# Mutational analysis of an antibody Fv against a DUF695 protein

A valine on a β-strand, offering both its backbone and its side chain to a partner, marks the binding site on the target, a DUF695 domain-containing protein from Variovorax sp. 770b2. All structures and binding effects described here are computed predictions, not laboratory measurements.

Target sequence: MYRFLKEFAPGFDKATQPERFTIVWKYQGNRGMPAIAEREHMDAMEDALETADGTGSSVTPVIVSTGNNVRQWIYYVQSRQEFVDRLKVTLQKMPGLPLEVRSERDPEWKTYEAFKASVRD

Starting Fv: VH: QVQLVQSGAEVKKPGSSVKVSCKASGGGFSSHPLSWVRQAPGQGLEWMGSILAILDYTNYAQKFQGRVTITADESTSTAYMELSSLRSEDTAVYYCARRDGSALRHWGQGTLVTVSS VL: DIQMTQSPSSVSASVGDRVTITCRASQGYPAFFNWYQQKPGKAPKLLIYAASNLQSGVPSRFSGSGSGTDFTLTISSLQPEDFATYYCQQNYGYGTFGQGTKVEIK

Here is the predicted structure of the unmutated complex.
Amino acid sequence: MYRFLKEFAPGFDKATQPERFTIVWKYQGNRGMPAIAEREHMDAMEDALETADGTGSSVTPVIVSTGNNVRQWIYYVQSRQEFVDRLKVTLQKMPGLPLEVRSERDPEWKTYEAFKASVRD
Amino acid sequence: QVQLVQSGAEVKKPGSSVKVSCKASGGGFSSHPLSWVRQAPGQGLEWMGSILAILDYTNYAQKFQGRVTITADESTSTAYMELSSLRSEDTAVYYCARRDGSALRHWGQGTLVTVSS
Amino acid sequence: DIQMTQSPSSVSASVGDRVTITCRASQGYPAFFNWYQQKPGKAPKLLIYAASNLQSGVPSRFSGSGSGTDFTLTISSLQPEDFATYYCQQNYGYGTFGQGTKVEIK
């Protein structure tokens, strides 16, 4: 199961957001999908990350995938450090989450473009 | 090949602090949680806390909240555990261990900390 | 914090015996439930991950089962090298261990 960003505002320039973050939450689900209570915790984290006031650099959530006992959130961001600082503040209020996080430079958005090509809407 | 190499044994006096290091190699340091686990002589394993280095995101066992500080330096792939206000019952071997998948798959060699007057 | 209740504290058994160790978690996350073996003077070694998956290189006489909050490690035919202490652990945000089970040869 996937959600992904299909369209961009006019004039959007992917190159201004070259840092790719992947947040990973592994779970034990039923037929590869999370139980309702665990999904609610995931949704709460997602909402907290995406509803914080944007007083810093730009952040674009691009993909959320859920299945095979894994949920992943993929973001492209303008400033690695500003996004890290935002995550620290948000997650400080949410202790005990079983997270893994990757950060890589991807100025051409290769991960997003490969995903979009594979799923064709 | 993840490898974790810890700092050497320490002898400390009650009331002092100790800071143990854990240097990782083999990649993935910043992106995978690293835990600290101790074992007093003749006793079981005791999970102290963890850090996800990229976010400085820490989880602490309630028993150690307020006395333990876990930090990481991404540039050197090194995690640190500092335990303050040491008592004789803090005498233990302290391990670092890295989560890979669901489990602590990679363990350091352990660091003996002895607290005595 | 999650509480882990492991039993028994020790087992005295003979080579060839079936040994069963149980663990109860106050909140169950089977995908993060693990069993470790520790021999004296050594770091712990992973045996079973995600409740029932055998770690590579671990003999098939070891097996794990359980769901919800109740979990079991079984050694189907005890060997001399299985003389060790065994720990359950649930590594879901907090990595709490059970108190351990020492397996001794009778």

Numbering is sequential along each chain, not by an antibody scheme. Binder residues carry the prefix VH or VL, and unprefixed residues belong to the target. Initially, VH CDR1 and CDR2 surround that valine, Val101, while VL lies against Gln28, Glu38 and Pro98. Each design is made from the running best, at first the starting Fv.

## 1. VH Gly101 to Lys and VL Tyr92 to Lys

VH Gly101, in CDR3, grazes Lys26 and Glu100. VL Tyr92, in the other CDR3, hydrogen-bonds to Trp25 and Glu38 and rests against Pro98. With both mutated to Lys, the Fv is likely a poorer binder than the running best.

VL Lys92 forms a salt bridge with Glu38 but loses the Trp25 bond, and VH Asp100 now sits near the like-charged Glu100. The new ion pair may not repay these costs, though neither mutation is isolated.

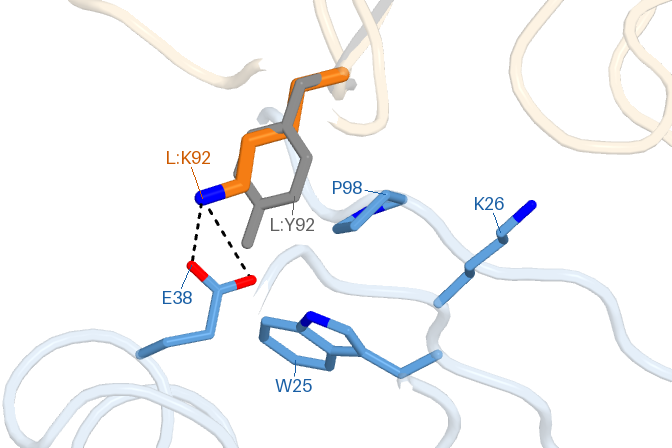
VL Tyr92 to Lys, with the old side chain gray, the new one orange, and target Trp25, Lys26, Glu38 and Pro98 blue. The close-ups each come from a single predicted structure, whose polar contacts are dashed; the discussion ignores those that don't recur across predictions.

## 2. VH Leu52 to Ser and VL Tyr92 to Trp

VH Leu52, in CDR2, covers Leu99, Glu100 and Val101, while VL Tyr92 bonds to Trp25 and Glu38. The predicted effect of placing Ser and Trp there is to reduce binding.

VH Ser52 makes no lasting contact, and VL Trp92 lies against His41 and Leu97. The Fv shifts, and VH Tyr57 loses its hydrogen bonds to the target backbone. Removing hydrophobic cover from the strand plausibly contributes.

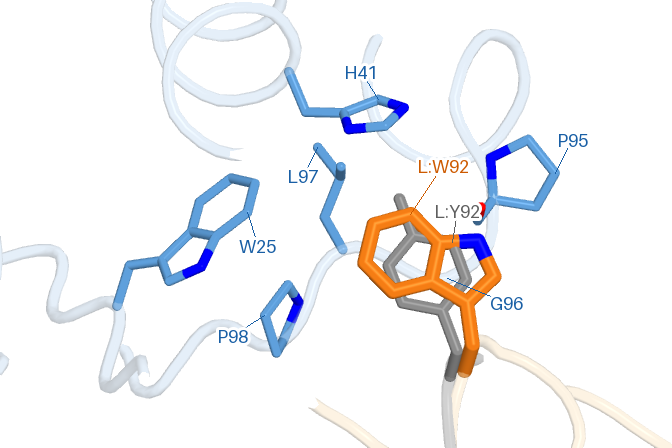
VL Tyr92 to Trp near Trp25, His41 and Leu97, with the old binder laid onto the new pose.

## 3. VH Ser31 to Asp

VH Ser31, in CDR1, shares a backbone hydrogen bond with Val101 and leans on Arg102. For Asp, the prediction is essentially unaltered binding, and the starting Fv remains the running best.

VH Asp31 only brushes those residues. A favorable charge near Arg102 may offset the lost hydrogen bond.

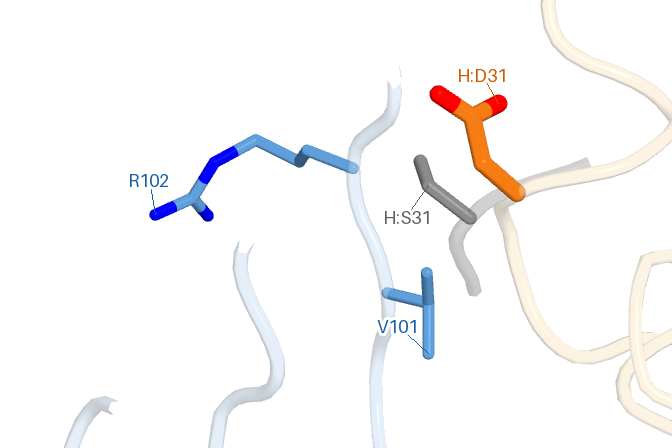
VH Ser31 to Asp beside Val101 and Arg102.

## 4. VH Tyr57 to Phe and VH Arg99 to Gln

VH Tyr57, in CDR2, contacts Leu91 and hydrogen-bonds to the backbone of Met94, Gly96 and Leu97. VH Arg99, in CDR3, skims Pro98 and Glu100. Swapped in together, Phe and Gln boost predicted binding, and this design becomes the running best.

The pose shifts. Lacking the hydroxyl that bonded to the loop, VH Phe57 settles on helical Lys88, Leu91 and Gln92, while VH Asp100 gains a salt bridge with Lys26. The new seating may explain the gain, which belongs to the pair.

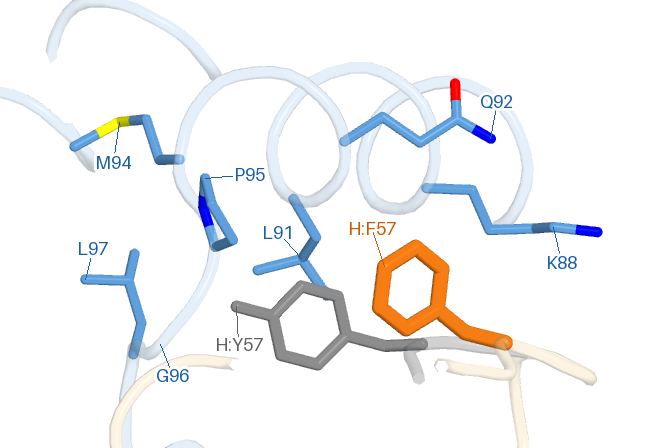
VH Tyr57 to Phe with Lys88, Leu91, Gln92 and the loop from Met94 to Leu97.

## 5. VH Gln99 to Arg and VL Asn53 to Thr

VH Gln99 lightly touches Pro98, and VL Asn53, in CDR2, sits against Gln28. With Arg restored and Thr introduced, the Fv is expected to bind much as before, and neither mutation is kept.

VH Arg99 contacts Pro98 and bonds to the Leu97 backbone, but VL Thr53 and framework VL Tyr49 loosen their hold on Gln28. These changes may cancel, or each may matter little.

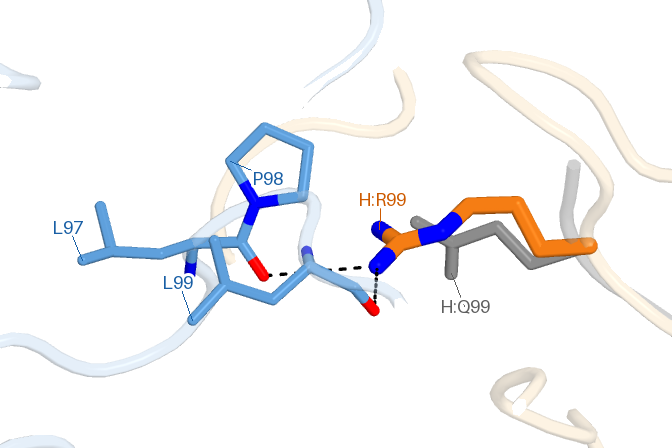
VH Gln99 to Arg beside Leu97, Pro98 and Leu99.

## 6. VL Asn53 to Thr

The mutation of VL Asn53, which contacts Gln28, now comes alone. The computed outcome for target engagement is no appreciable change, so Asn stays.

Packing around Gln28 again thins, while VL Tyr92 bonds to His41 and VL Gly93 to the Gly96 backbone. Comparison with design 5 suggests that VH Arg99 adds little in this background.

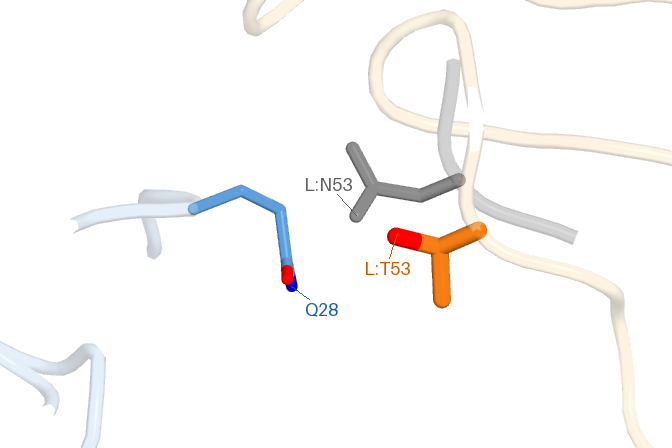
VL Asn53 to Thr beside Gln28.

## 7. VH Gln99 to Arg and VL Gly95 to Thr

VH Gln99 grazes Pro98, whereas VL Gly95, in CDR3, has no consistent target contact. Carrying Arg and Thr, the Fv is likely a better binder than the running best, and it takes that place.

VH Arg99 rests on Pro98 and VL Tyr92 bonds to His41, but VL Thr95 stays off the target. Since Arg appears neutral in design 5, Thr may help indirectly by restraining its loop, although it is never tested alone.

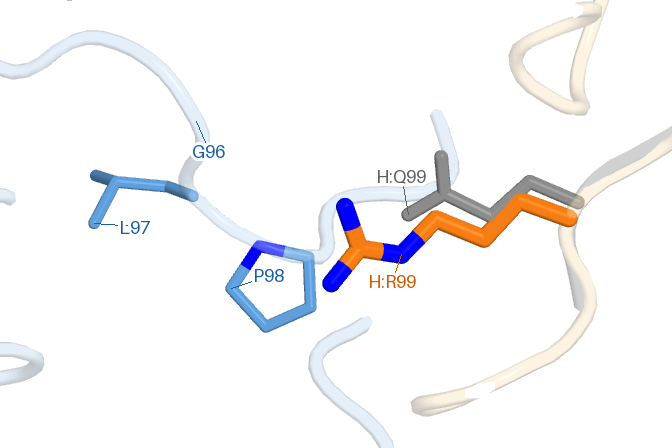
VH Gln99 to Arg beside Gly96, Leu97 and Pro98.

## 8. VH Leu55 to Tyr and VL Gly93 to His

VH Leu55, in CDR2, nestles against helical Val84, Leu87 and Lys88. VL Gly93, in CDR3, skims Pro95 and Gly96. The predicted effect of Tyr and His is to reduce binding sharply.

The Fv cannot be placed reliably on the target, so no new contacts can be described. Both mutations add bulk, and crowding at either site is plausible.

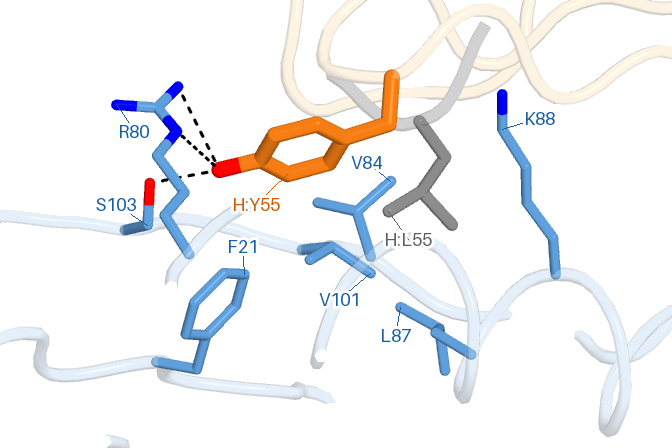
VH Leu55 to Tyr with Phe21, Val84, Leu87, Lys88 and Val101.

## 9. VH Ser31 to Lys

In the running best, VH Ser31 retains its backbone hydrogen bond with Val101. For Lys, the prediction is severely impaired binding.

The hydrogen bond survives, but the new positive charge lies close to Arg102. Repulsion is the likely cause, consistent with the tolerance of Asp at this position.

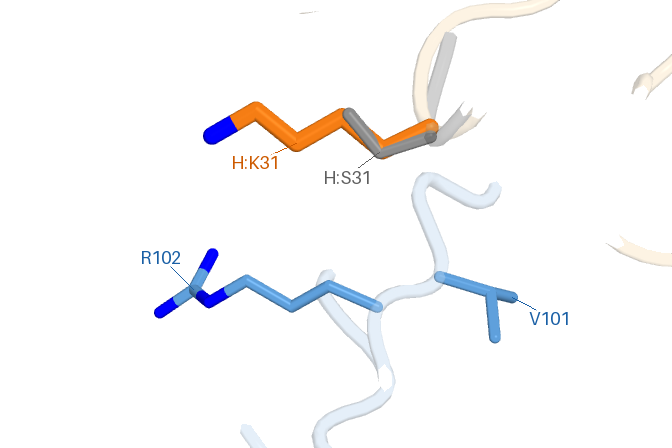
VH Ser31 to Lys beside Val101 and Arg102.

## 10. VH Phe57 to Ser and VL Tyr92 to Glu

VH Phe57 covers Lys88, Leu91 and Gln92, while VL Tyr92 bonds to His41 and contacts Leu97. Swapped into the running best, Ser and Glu greatly impair modelled binding.

VH Ser57 scarcely reaches Lys88, and VL Glu92 only brushes His41. Losing aromatic packing in both chains probably explains the drop, though their shares cannot be separated.

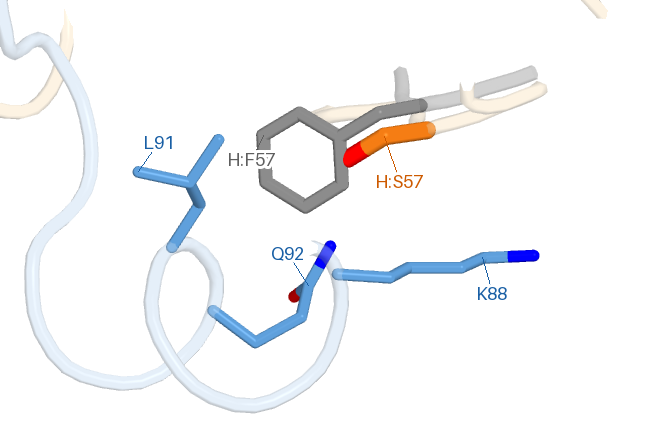
VH Phe57 to Ser beside Lys88, Leu91 and Gln92.

## 11. VL Phe32 to Gly and VL Ala50 to Arg

VL Phe32, in CDR1, lies against Glu38 and Pro98, and VL Ala50, in CDR2, against Gln28. With Gly and Arg, the Fv is expected to bind less avidly.

VL Arg50 contacts Tyr27 and Gln28 and forms a salt bridge with Glu38. However, VL Gly32 loses touch with the target, and VL Tyr92 loses its His41 bond. As in design 1, pairing with Glu38 apparently fails to make up for a lost ring.

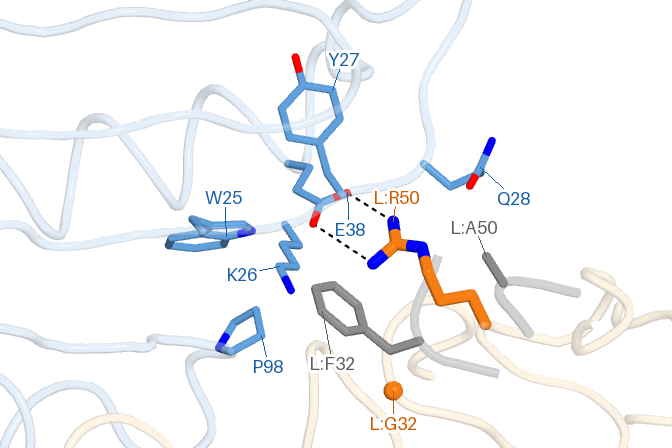
VL Ala50 to Arg and VL Phe32 to Gly with Tyr27, Gln28, Glu38 and Pro98.

## 12. VL Ala50 to Glu and VL Gly93 to Gln

VL Ala50 contacts Gln28, and VL Gly93 borders Pro95 and Gly96. The computed outcome of Glu and Gln for target engagement is a large loss.

VL Glu50 still meets Gln28, while VL Gln93 rests on Pro95 and makes a backbone hydrogen bond with Gly96. These contacts do not explain the result. Partial burial of a charge, or strain from replacing glycine, could be responsible.

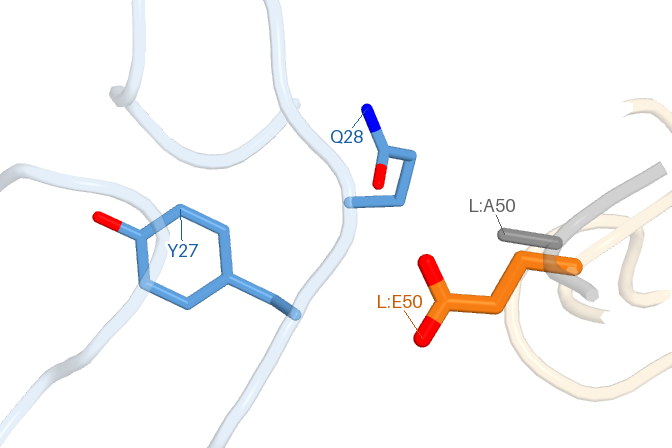
VL Ala50 to Glu beside Tyr27 and Gln28.

## 13. VH Pro33 to Phe

VH Pro33, in CDR1, has only a glancing contact with Leu99. With Phe here, the Fv is likely a better binder than the running best, and the mutation is carried forward.

VH Phe33 only skims Leu97 and Leu99, and VL Tyr92 loses its His41 bond, so the contacts offer little explanation. The ring may fill space near the leucines, or removing proline may relax the loop.

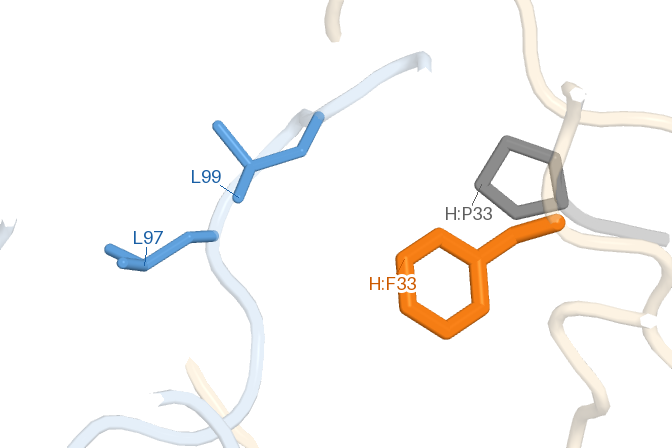
VH Pro33 to Phe beside Leu97 and Leu99.

## 14. VH Phe33 to Tyr

This mutation adds a hydroxyl to the ring that skims Leu97 and Leu99. Its predicted effect on binding is essentially nothing, and Phe stays.

VH Tyr33 lightly touches the same leucines plus Leu91, with no hydrogen bond to the target. The position seems to accept either ring.

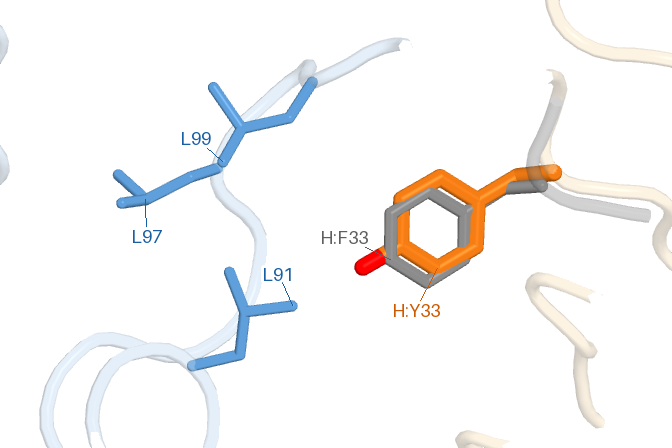
VH Phe33 to Tyr beside Leu91, Leu97 and Leu99.

## 15. VH Phe33 to Asn and VH Ile54 to Gly

VH Phe33 borders Leu97 and Leu99, while VH Ile54, in CDR2, lies along Val101, Arg102 and Ser103. For Asn and Gly, the prediction is strongly impaired binding.

VH Asn33 makes no lasting contact, and VH Gly54 gives up the strand for a backbone hydrogen bond to Arg80. Lost hydrophobic surface, at one or both positions, is the likely cost.

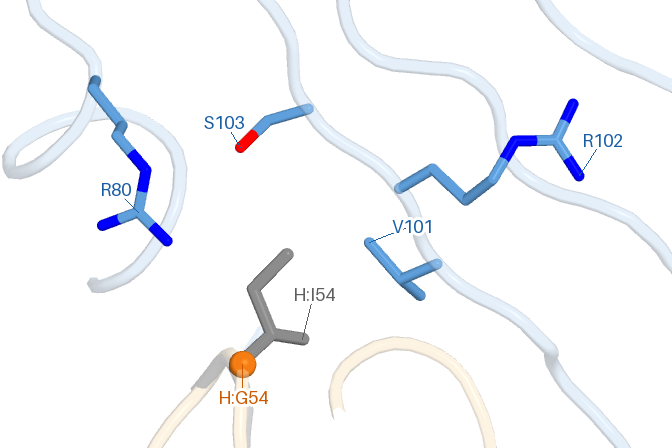
VH Ile54 to Gly with Arg80, Val101, Arg102 and Ser103.

## 16. VH Asp56 to Glu and VH Asp100 to Tyr

VH Asp56, in CDR2, bonds through its backbone to Lys88. VH Asp100, in CDR3, pairs with Lys26 while lying near Glu100. Swapped into the running best, Glu and Tyr impair predicted binding.

VH Glu56 only grazes Lys88, and VH Tyr100 leans on Lys26 without a salt bridge. Losing polar links to these lysines seems to outweigh any relief of repulsion from Glu100.

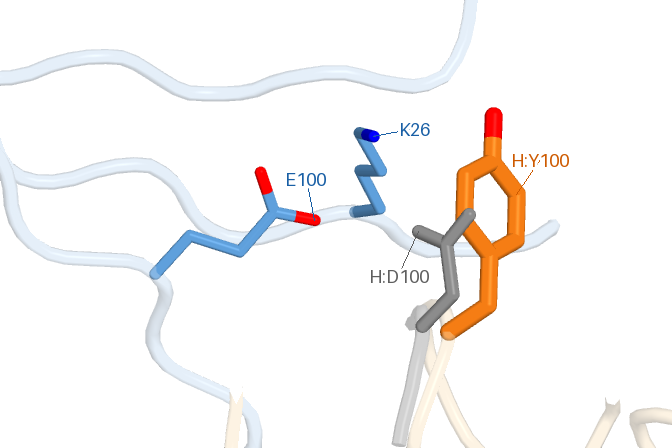
VH Asp100 to Tyr beside Lys26 and Glu100.

## 17. VH Leu55 to Phe and VL Gly93 to Val

VH Leu55 sits against Val84, Leu87 and Lys88, and VL Gly93 skims Pro95 and Gly96. The computed outcome of Phe and Val for target engagement is a large loss.

VH Phe55 additionally reaches Phe21 and Val101 and bonds through its backbone to Lys88, while VL Val93 remains peripheral. The richer contacts do not account for the drop. Every design replacing VL Gly93 fares far worse, suggesting a backbone need for glycine, but each also carries another mutation.

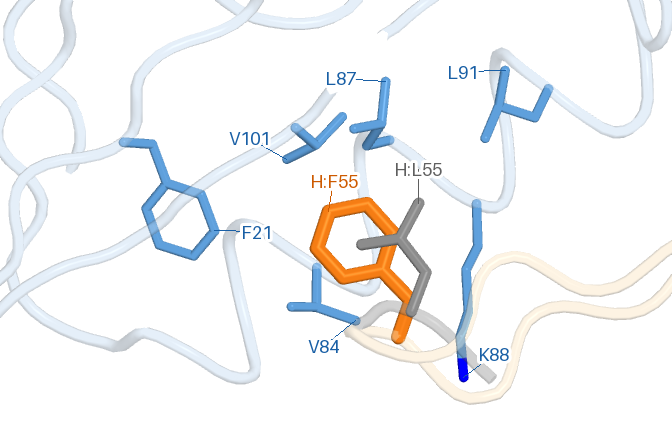
VH Leu55 to Phe among Phe21, Val84, Leu87, Lys88, Leu91 and Val101.

## The final design and what the target favors

Design 13 is the overall best and is predicted to bind far better than the starting Fv, with a confidently modelled interface. It carries VH Pro33 to Phe, VH Tyr57 to Phe and VL Gly95 to Thr, with VH Arg99 restored.

Final Fv: VH: QVQLVQSGAEVKKPGSSVKVSCKASGGGFSSHFLSWVRQAPGQGLEWMGSILAILDFTNYAQKFQGRVTITADESTSTAYMELSSLRSEDTAVYYCARRDGSALRHWGQGTLVTVSS VL: DIQMTQSPSSVSASVGDRVTITCRASQGYPAFFNWYQQKPGKAPKLLIYAASNLQSGVPSRFSGSGSGTDFTLTISSLQPEDFATYYCQQNYGYTTFGQGTKVEIK

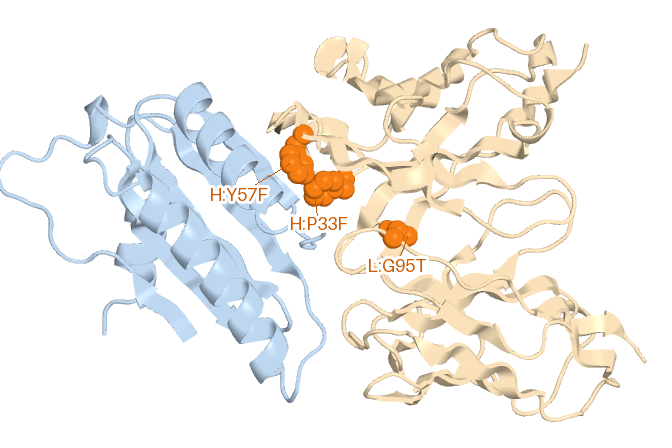
The final complex, with the target pale blue, the binder pale orange and side chains that differ from the start as orange spheres.

The predictions favor a hydrophobic VH CDR2 spanning strand and helix: aliphatic VH Leu52 and VH Ile54 over Val101, VH Leu55 against Val84 and Leu87, and aromatic VH Phe57 on Leu91. They also favor Phe or Tyr at VH position 33, and designs that keep the rings of VL Phe32 on Pro98 and VL Tyr92 on His41.

Around this core, the favored arrangement is polar. VH Asp100 pairs with Lys26, the VH Asp56 backbone bonds to Lys88, VH His32 to Glu100, VH Arg99 to the Gly96 backbone and VL Asn53 to Gln28. Ser or Asp suits VH position 31. On the weaker evidence of paired mutations, the predictions prefer small VL Ala50 and VL Gly93, together with VL Thr95.

The clearest thing to avoid is a positive charge beside Arg102. The predictions also disfavor designs that shrink the hydrophobic side chains or trade an aromatic contact for a salt bridge to Glu38.